Student: What surface does the binder cover on this target, an HDOD domain-containing protein from Planctomycetota?

Target: MAVSSIFRQPRKPKILRSELNQFIIMLRASDVSLIQFGQAIAKHPVVLKQILRTANSSLTGSAVEITEASHAVLFLGTNRVIFLLNTLPPEIIEEDLLSDGDSVVKKT

Starting minibinder: SYYDNWIKIIALFLKLPEPGKEDQVELELEGISEEEVEKMAKWLIRKHKEVFGVNTELNLKRISPSKVIMTLKTSN

Predicted complex (target, then binder):
Amino acid sequence: MAVSSIFRQPRKPKILRSELNQFIIMLRASDVSLIQFGQAIAKHPVVLKQILRTANSSLTGSAVEITEASHAVLFLGTNRVIFLLNTLPPEIIEEDLLSDGDSVVKKT
Amino acid sequence: SYYDNWIKIIALFLKLPEPGKEDQVELELEGISEEEVEKMAKWLIRKHKEVFGVNTELNLKRISPSKVIMTLKTSN
Repeated sequence: MAVSSIFRQPRKPKILRSELNQFIIMLRASDVSLIQFGQAIAKHPVVLKQILRTANSSLTGSAVEITEASHAVLFLGTNRVIFLLNTLPPEIIEEDLLSDGDSVVKKT
Repeated sequence: SYYDNWIKIIALFLKLPEPGKEDQVELELEGISEEEVEKMAKWLIRKHKEVFGVNTELNLKRISPSKVIMTLKTSN
């Protein structure tokens, strides 16, 4: 019997559009906690990697390397990080069916 | 690659949060067309305006069969 094949381990799913929107709301709050933001983003390692790759690519060949999402906010500012969240590749975002997202369509 | 071009284009937009700035990046067209790059850039111009409140002018210049220079200039 394969009941034991039902794992309780959490999957590392794509991020929901609604979760991304909550991160953006968090960043726009006047009392944003960069530590809380960094910890929350770190639970989504695919999103974190995309943010860090793009943020570091925007540095003009400097030796500065951003290694945490809280550092991305500190060095780039909240608006740049919001832009990164709004422009993630569509294949890592799971739509909640009611999102107004203008995702890049990957039909080509 | 397509993914590398995506990162390069977004990174270019990140360097331009204010009006009166100009910057450029060289992109490889391996497996994508200049028309596809233009569509991506126009979508990103809209997202960028939503976040930063600036307008962006796009210029694409083909410099070889496989390379294009994307220049972005921001304004009020």

Tutor: A mostly helical patch, with Phe83, Leu84, Thr54 and Thr87 flanked by Arg53, Arg80, Ser57 and Ser58. The binder lays two helices against it. All structures and binding effects here are computed, not measured.

Student: Take a binder candidate with phenylalanine 13 to aspartate, leucine 14 to alanine and phenylalanine 52 to tyrosine. How does it compare with the template, the best design so far?

Tutor: Predicted binding is much weaker, with no reliable pose. All three original residues touch target Phe83, and binder Leu14 also reaches target Thr54, Ser58, Arg80 and Leu84. Adding charge and removing bulk probably spoils that nonpolar contact.

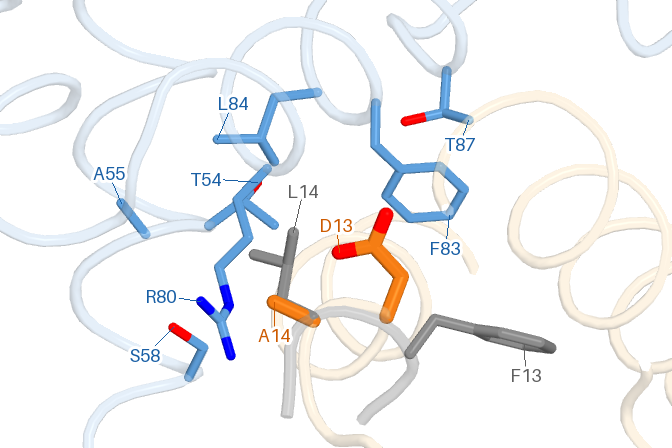
Leucine 14 to alanine and phenylalanine 13 to aspartate, overlaid on the template pose near target Phe83 and Leu84, with old side chains gray, new ones orange and target residues blue. The close-ups each come from a single predicted structure, whose polar contacts are dashed; the text counts only contacts that most of the models share.

Student: What about leucine 14 to methionine with leucine 44 to asparagine?

Tutor: It gives much weaker predicted binding. On the first helix, Met14 keeps the backbone hydrogen bond to target Arg80 and trades target Ser58 for Leu76. On the second, Asn44 still touches target Thr87. Binder Ala11 also loses target Ser58, but other contacts form, so the size of the drop is unexplained.

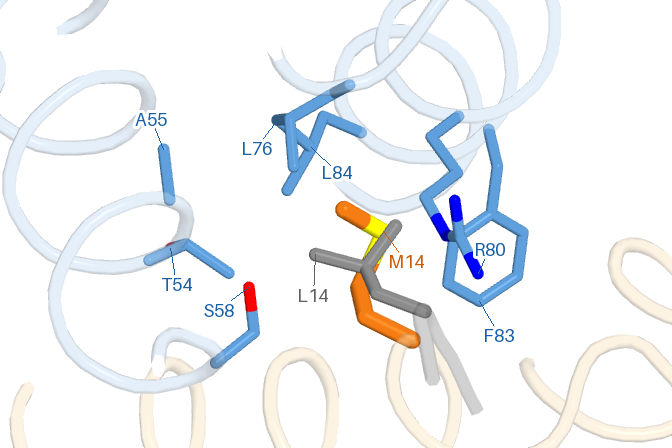
Leucine 14 to methionine near target Leu76, Arg80 and Phe83.

Student: Alanine 11 to proline and lysine 15 to isoleucine?

Tutor: Predicted binding is far weaker, and the placement is uncertain. Binder Ala11 rests against target Ser57 and Ser58, and Lys15 against that same Ser58. Proline may distort the first helix, though neither mutation appears alone.

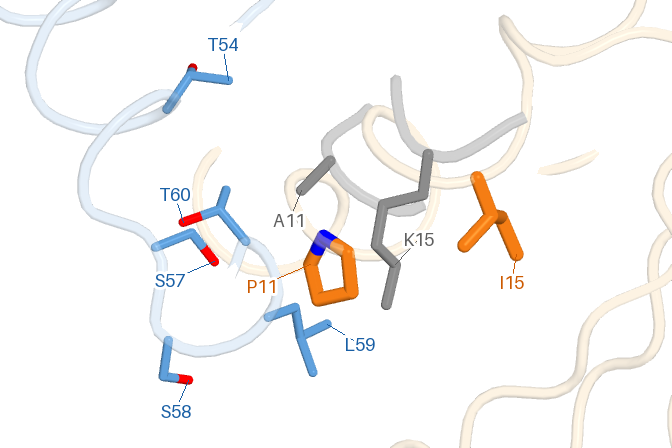
Alanine 11 to proline and lysine 15 to isoleucine beside target Ser57 and Ser58.

Student: Isoleucine 7 to valine, alanine 11 to glycine and leucine 14 to phenylalanine?

Tutor: Again predicted binding is much weaker, without a trustworthy pose. Valine shortens the side chain lying against target Arg53, glycine loosens helices, and a rigid ring may not fit the space binder Leu14 fills.

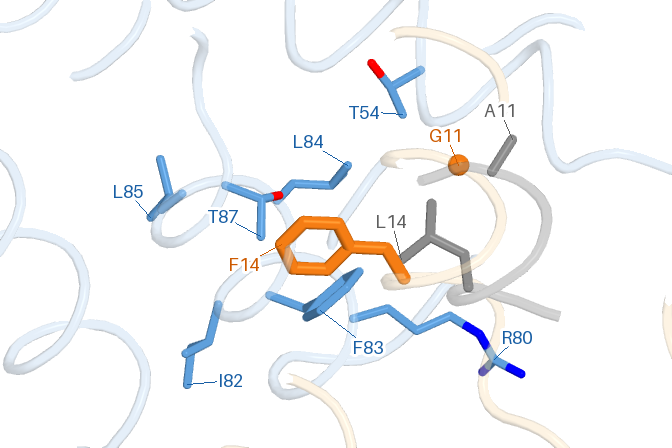
Leucine 14 to phenylalanine and alanine 11 to glycine, overlaid on the template pose near target Thr54, Phe83 and Leu84.

Student: Leucine 44 to glutamate with valine 51 to leucine?

Tutor: That pair makes predicted binding much weaker and leaves the docking unresolved. In the template, binder Leu44 meets target Thr87, and Val51 meets target Asn79 and Phe83. A partly buried charge or extra bulk could disturb the second helix.

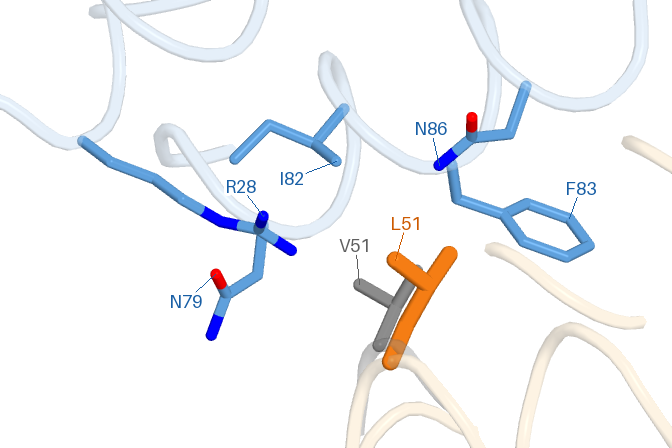
Valine 51 to leucine, overlaid on the template pose near target Asn79, Ile82 and Phe83.

Student: Isoleucine 10 to glycine, tryptophan 43 to serine and valine 51 to leucine?

Tutor: Predicted binding is far weaker, with no dependable complex. Binder Ile10 spans target Thr54, Phe83 and Thr87, and binder Trp43 also covers that Thr87. Shrinking both plausibly hollows out the interface.

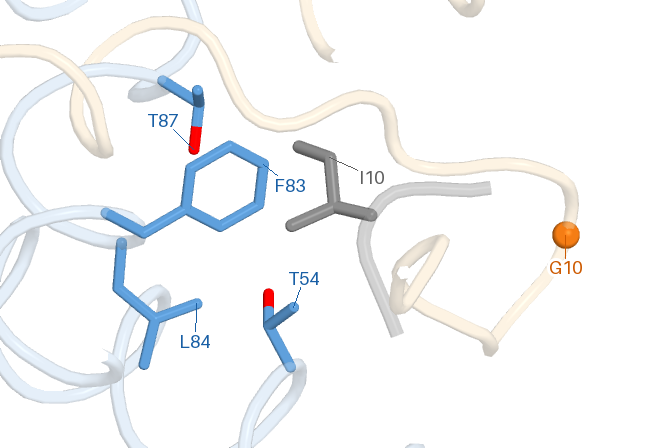
Isoleucine 10 to glycine, overlaid on the template pose near target Thr54, Phe83 and Thr87.

Student: Proline 19 to aspartate and arginine 46 to lysine?

Tutor: The result is much weaker predicted binding. Neither the loop position nor the second-helix position touches the target consistently, before or after, so contacts offer no explanation.

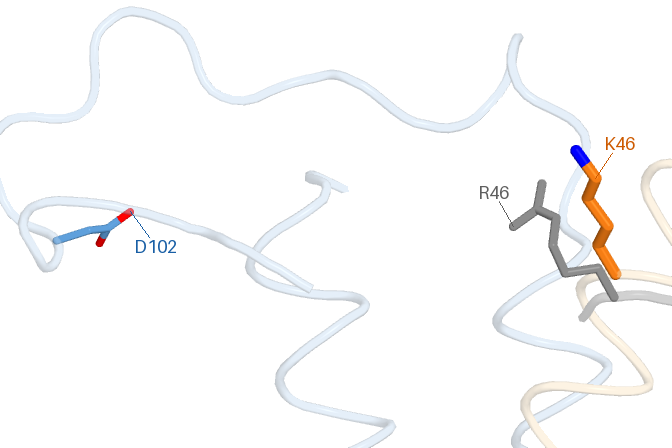
Arginine 46 to lysine, with target Asp102.

Student: Phenylalanine 13 to leucine and leucine 44 to alanine?

Tutor: Predicted binding is stronger, and this candidate becomes the template. Binder Leu13 keeps the contact with target Phe83. Ala44 gives up target Thr87 and only grazes Phe83, which binder Lys47 now reaches. Smaller nonpolar side chains may settle better around that ring, but the credit cannot be divided.

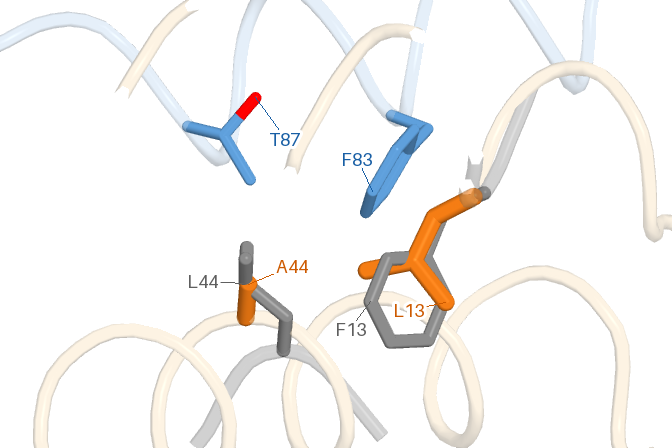
Phenylalanine 13 to leucine and leucine 44 to alanine near target Phe83 and Thr87.

Student: Isoleucine 10 to glycine with phenylalanine 52 to glutamate?

Tutor: Against the new template, predicted binding is much weaker, and no pose is convincing. Binder Phe52 lies against target Asn79, Arg80 and Phe83. Glutamate could in principle pair with the arginine, but these mutations strip nonpolar cover from two sides of the target's ring.

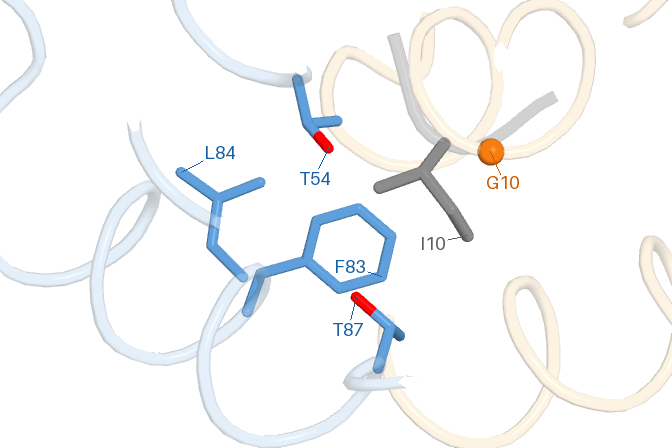
Isoleucine 10 to glycine, overlaid on the template pose beside target Phe83, Leu84 and Thr87.

Student: Alanine 11 to histidine, leucine 13 back to phenylalanine and lysine 47 to methionine?

Tutor: Together they make predicted binding far weaker. Binder Phe13 still touches target Phe83, and Met47 adds target Asn86. However, His11 swaps the target's serines for Thr54, which binder Ile10 and Leu14 both lose. The larger side chain may displace the first helix.

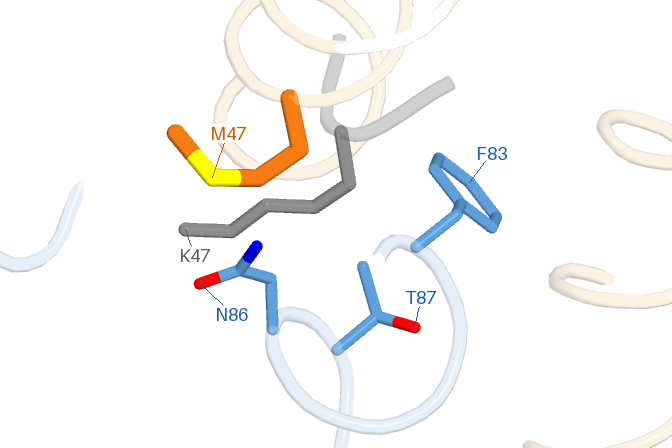
Lysine 47 to methionine near target Phe83, Asn86 and Thr87.

Student: Alanine 11 to threonine, leucine 13 to isoleucine and phenylalanine 52 to threonine?

Tutor: Predicted binding is much weaker, with the binder's position in doubt. All three newcomers branch close to the backbone, which can be awkward in helices, and binder position 52 loses its ring beside target Phe83.

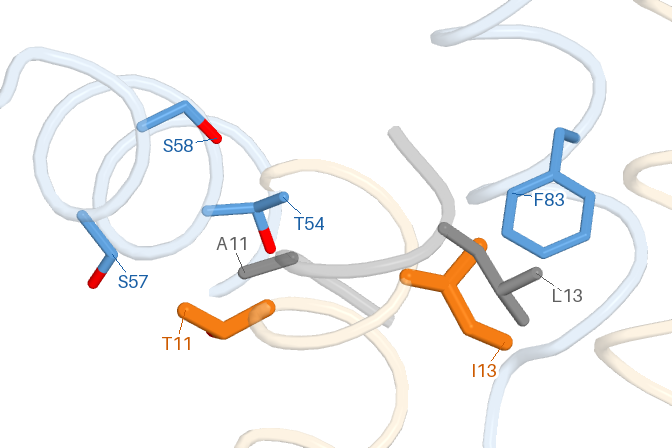
Alanine 11 to threonine and leucine 13 to isoleucine near target Ser57, Ser58 and Phe83.

Student: Tyrosine 3 to serine, tryptophan 6 to methionine and isoleucine 10 to leucine?

Tutor: This yields stronger predicted binding, and all three carry into the template. In the outgoing template, binder Tyr3 hydrogen-bonds to target Gln50 and touches Arg53 and Pro89; Ser3 merely brushes that Arg53. Binder Trp6 bonds to the backbone of target Thr87 and meets Pro89 and Pro90; Met6 makes no lasting contact. Binder Leu10 keeps target Phe83 and Thr87 but loses Thr54. These losses do not explain the gain, though removing two rings might let the binder's N-terminus sit better.

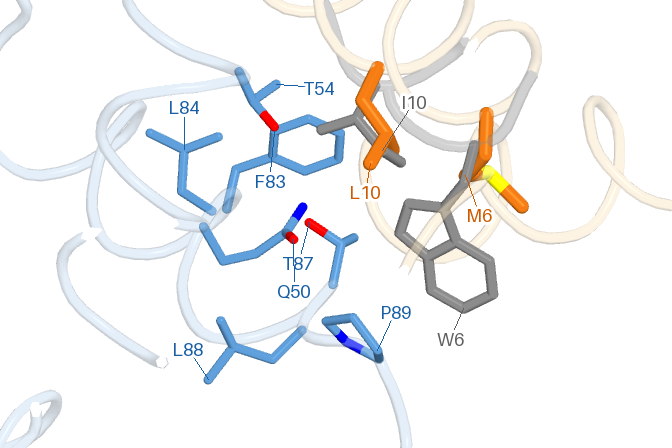
Isoleucine 10 to leucine and tryptophan 6 to methionine near target Phe83, Thr87 and Pro89.

Student: Alanine 11 to histidine with lysine 47 to arginine?

Tutor: Predicted binding is much weaker, despite added contacts. Binder His11 hydrogen-bonds to the backbone of target Ser57, and Arg47 adds target Phe83 and Asn86. Yet binder Leu14 loses target Thr54, as in the earlier histidine candidate, again suggesting crowding.

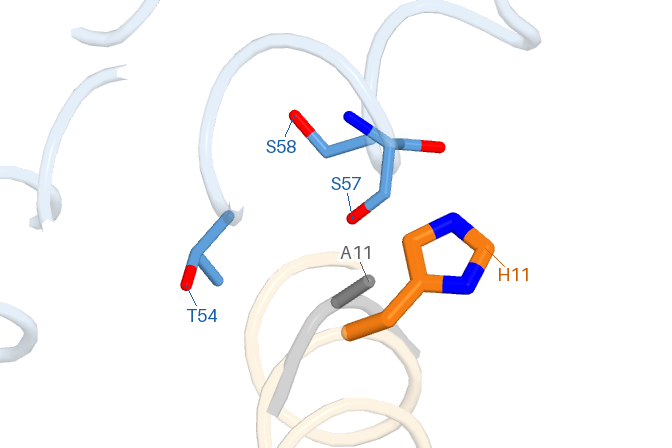
Alanine 11 to histidine beside target Thr54, Ser57 and Ser58.

Student: Tyrosine 2 to phenylalanine, aspartate 4 to isoleucine and isoleucine 7 to alanine?

Tutor: Far weaker binding is predicted. In the template, binder Tyr2 lies along target Thr87, Leu88 and Pro89, hydrogen-bonding to the backbone of the first two and, through its own backbone, to target Arg53. Phe2, lacking the hydroxyl, keeps none of this. Binder Ile4 loses the salt bridge to that arginine, and Ala7 leaves it too, only skimming target Thr54. This end of the binder apparently lets go.

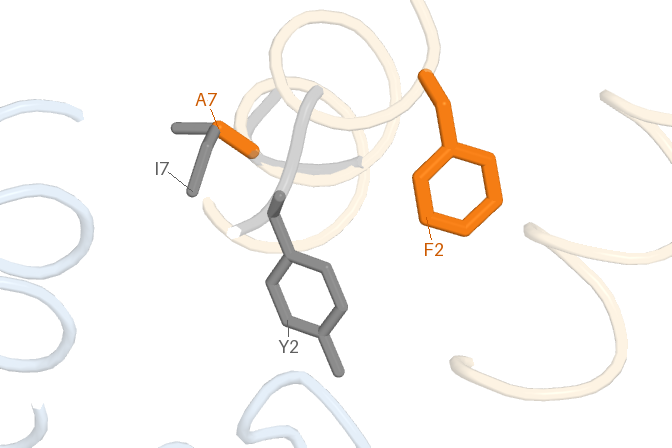
Tyrosine 2 to phenylalanine and isoleucine 7 to alanine, with the old binder overlaid on the new pose and no target residue close enough to draw.

Student: Tyrosine 2 to phenylalanine, alanine 11 to leucine and phenylalanine 52 to histidine?

Tutor: Predicted binding is much weaker, and no clear pose emerges. The hydroxyl facing the target's backbone is gone, leucine may crowd the target's serines, and histidine puts a more polar ring beside target Phe83. Any could contribute.

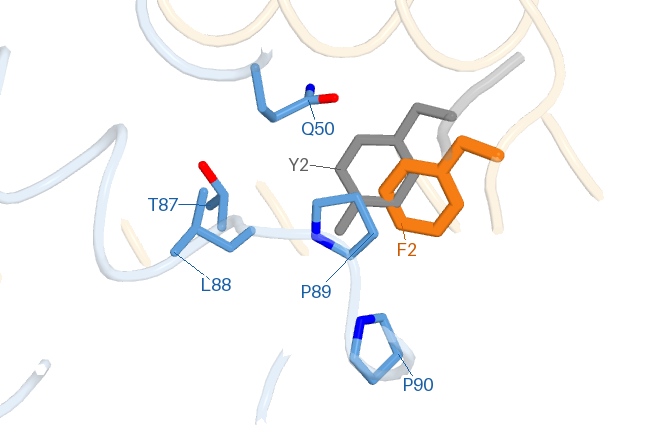
Tyrosine 2 to phenylalanine, overlaid on the template pose near target Thr87, Leu88 and Pro89.

Student: Aspartate 4 to leucine, leucine 14 to lysine and proline 17 to serine?

Tutor: These leave predicted binding far weaker and the pose unreliable. Leucine cannot form a salt bridge with target Arg53, lysine brings positive charge to a largely nonpolar spot beside target Arg80, and serine replaces the loop proline resting on that arginine.

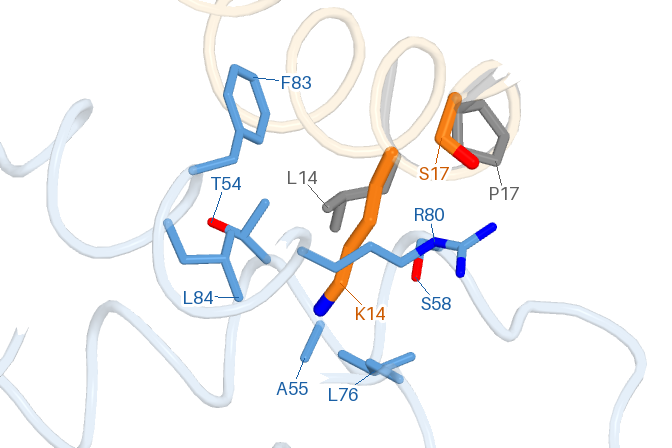
Leucine 14 to lysine and proline 17 to serine, overlaid on the template pose near target Arg80, Phe83 and Leu84.

Student: Which design is best overall?

Tutor: The template carrying Ser3, Met6, Leu10, Leu13 and Ala44. Its modelled interface is confident, and its predicted binding is much stronger than the starting design's.

Final minibinder: SYSDNMIKILALLLKLPEPGKEDQVELELEGISEEEVEKMAKWAIRKHKEVFGVNTELNLKRISPSKVIMTLKTSN

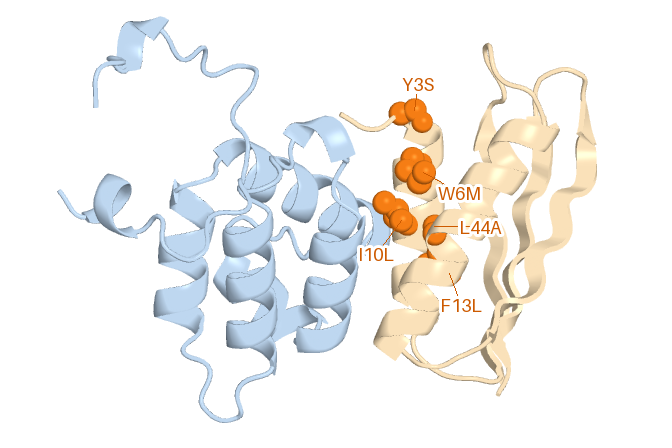
The final complex, with the target pale blue, the binder pale orange and side chains that differ from the start as orange spheres.

Student: What does this target want from a binder?

Tutor: The predictions favor nonpolar cover around target Phe83, supplied by binder Leu10, Leu13, Leu14, Val51 and Phe52, with small Ala44 nearby and Trp43 and Lys47 over target Thr87. They favor alanine at binder position 11, against the target's serines. At the edge, they favor binder Tyr2 bonding to the target's backbone, and Asp4 and Ile7 engaging target Arg53, while binder positions 3 and 6 need no ring.

Since mutations always come in groups, single-position preferences remain inferences. Still, the predictions argue against glycine or charge in the nonpolar center, against losing the tyrosine hydroxyl or the salt bridge, and against replacing binder Ala11, Leu14 or Phe52, even with similar side chains.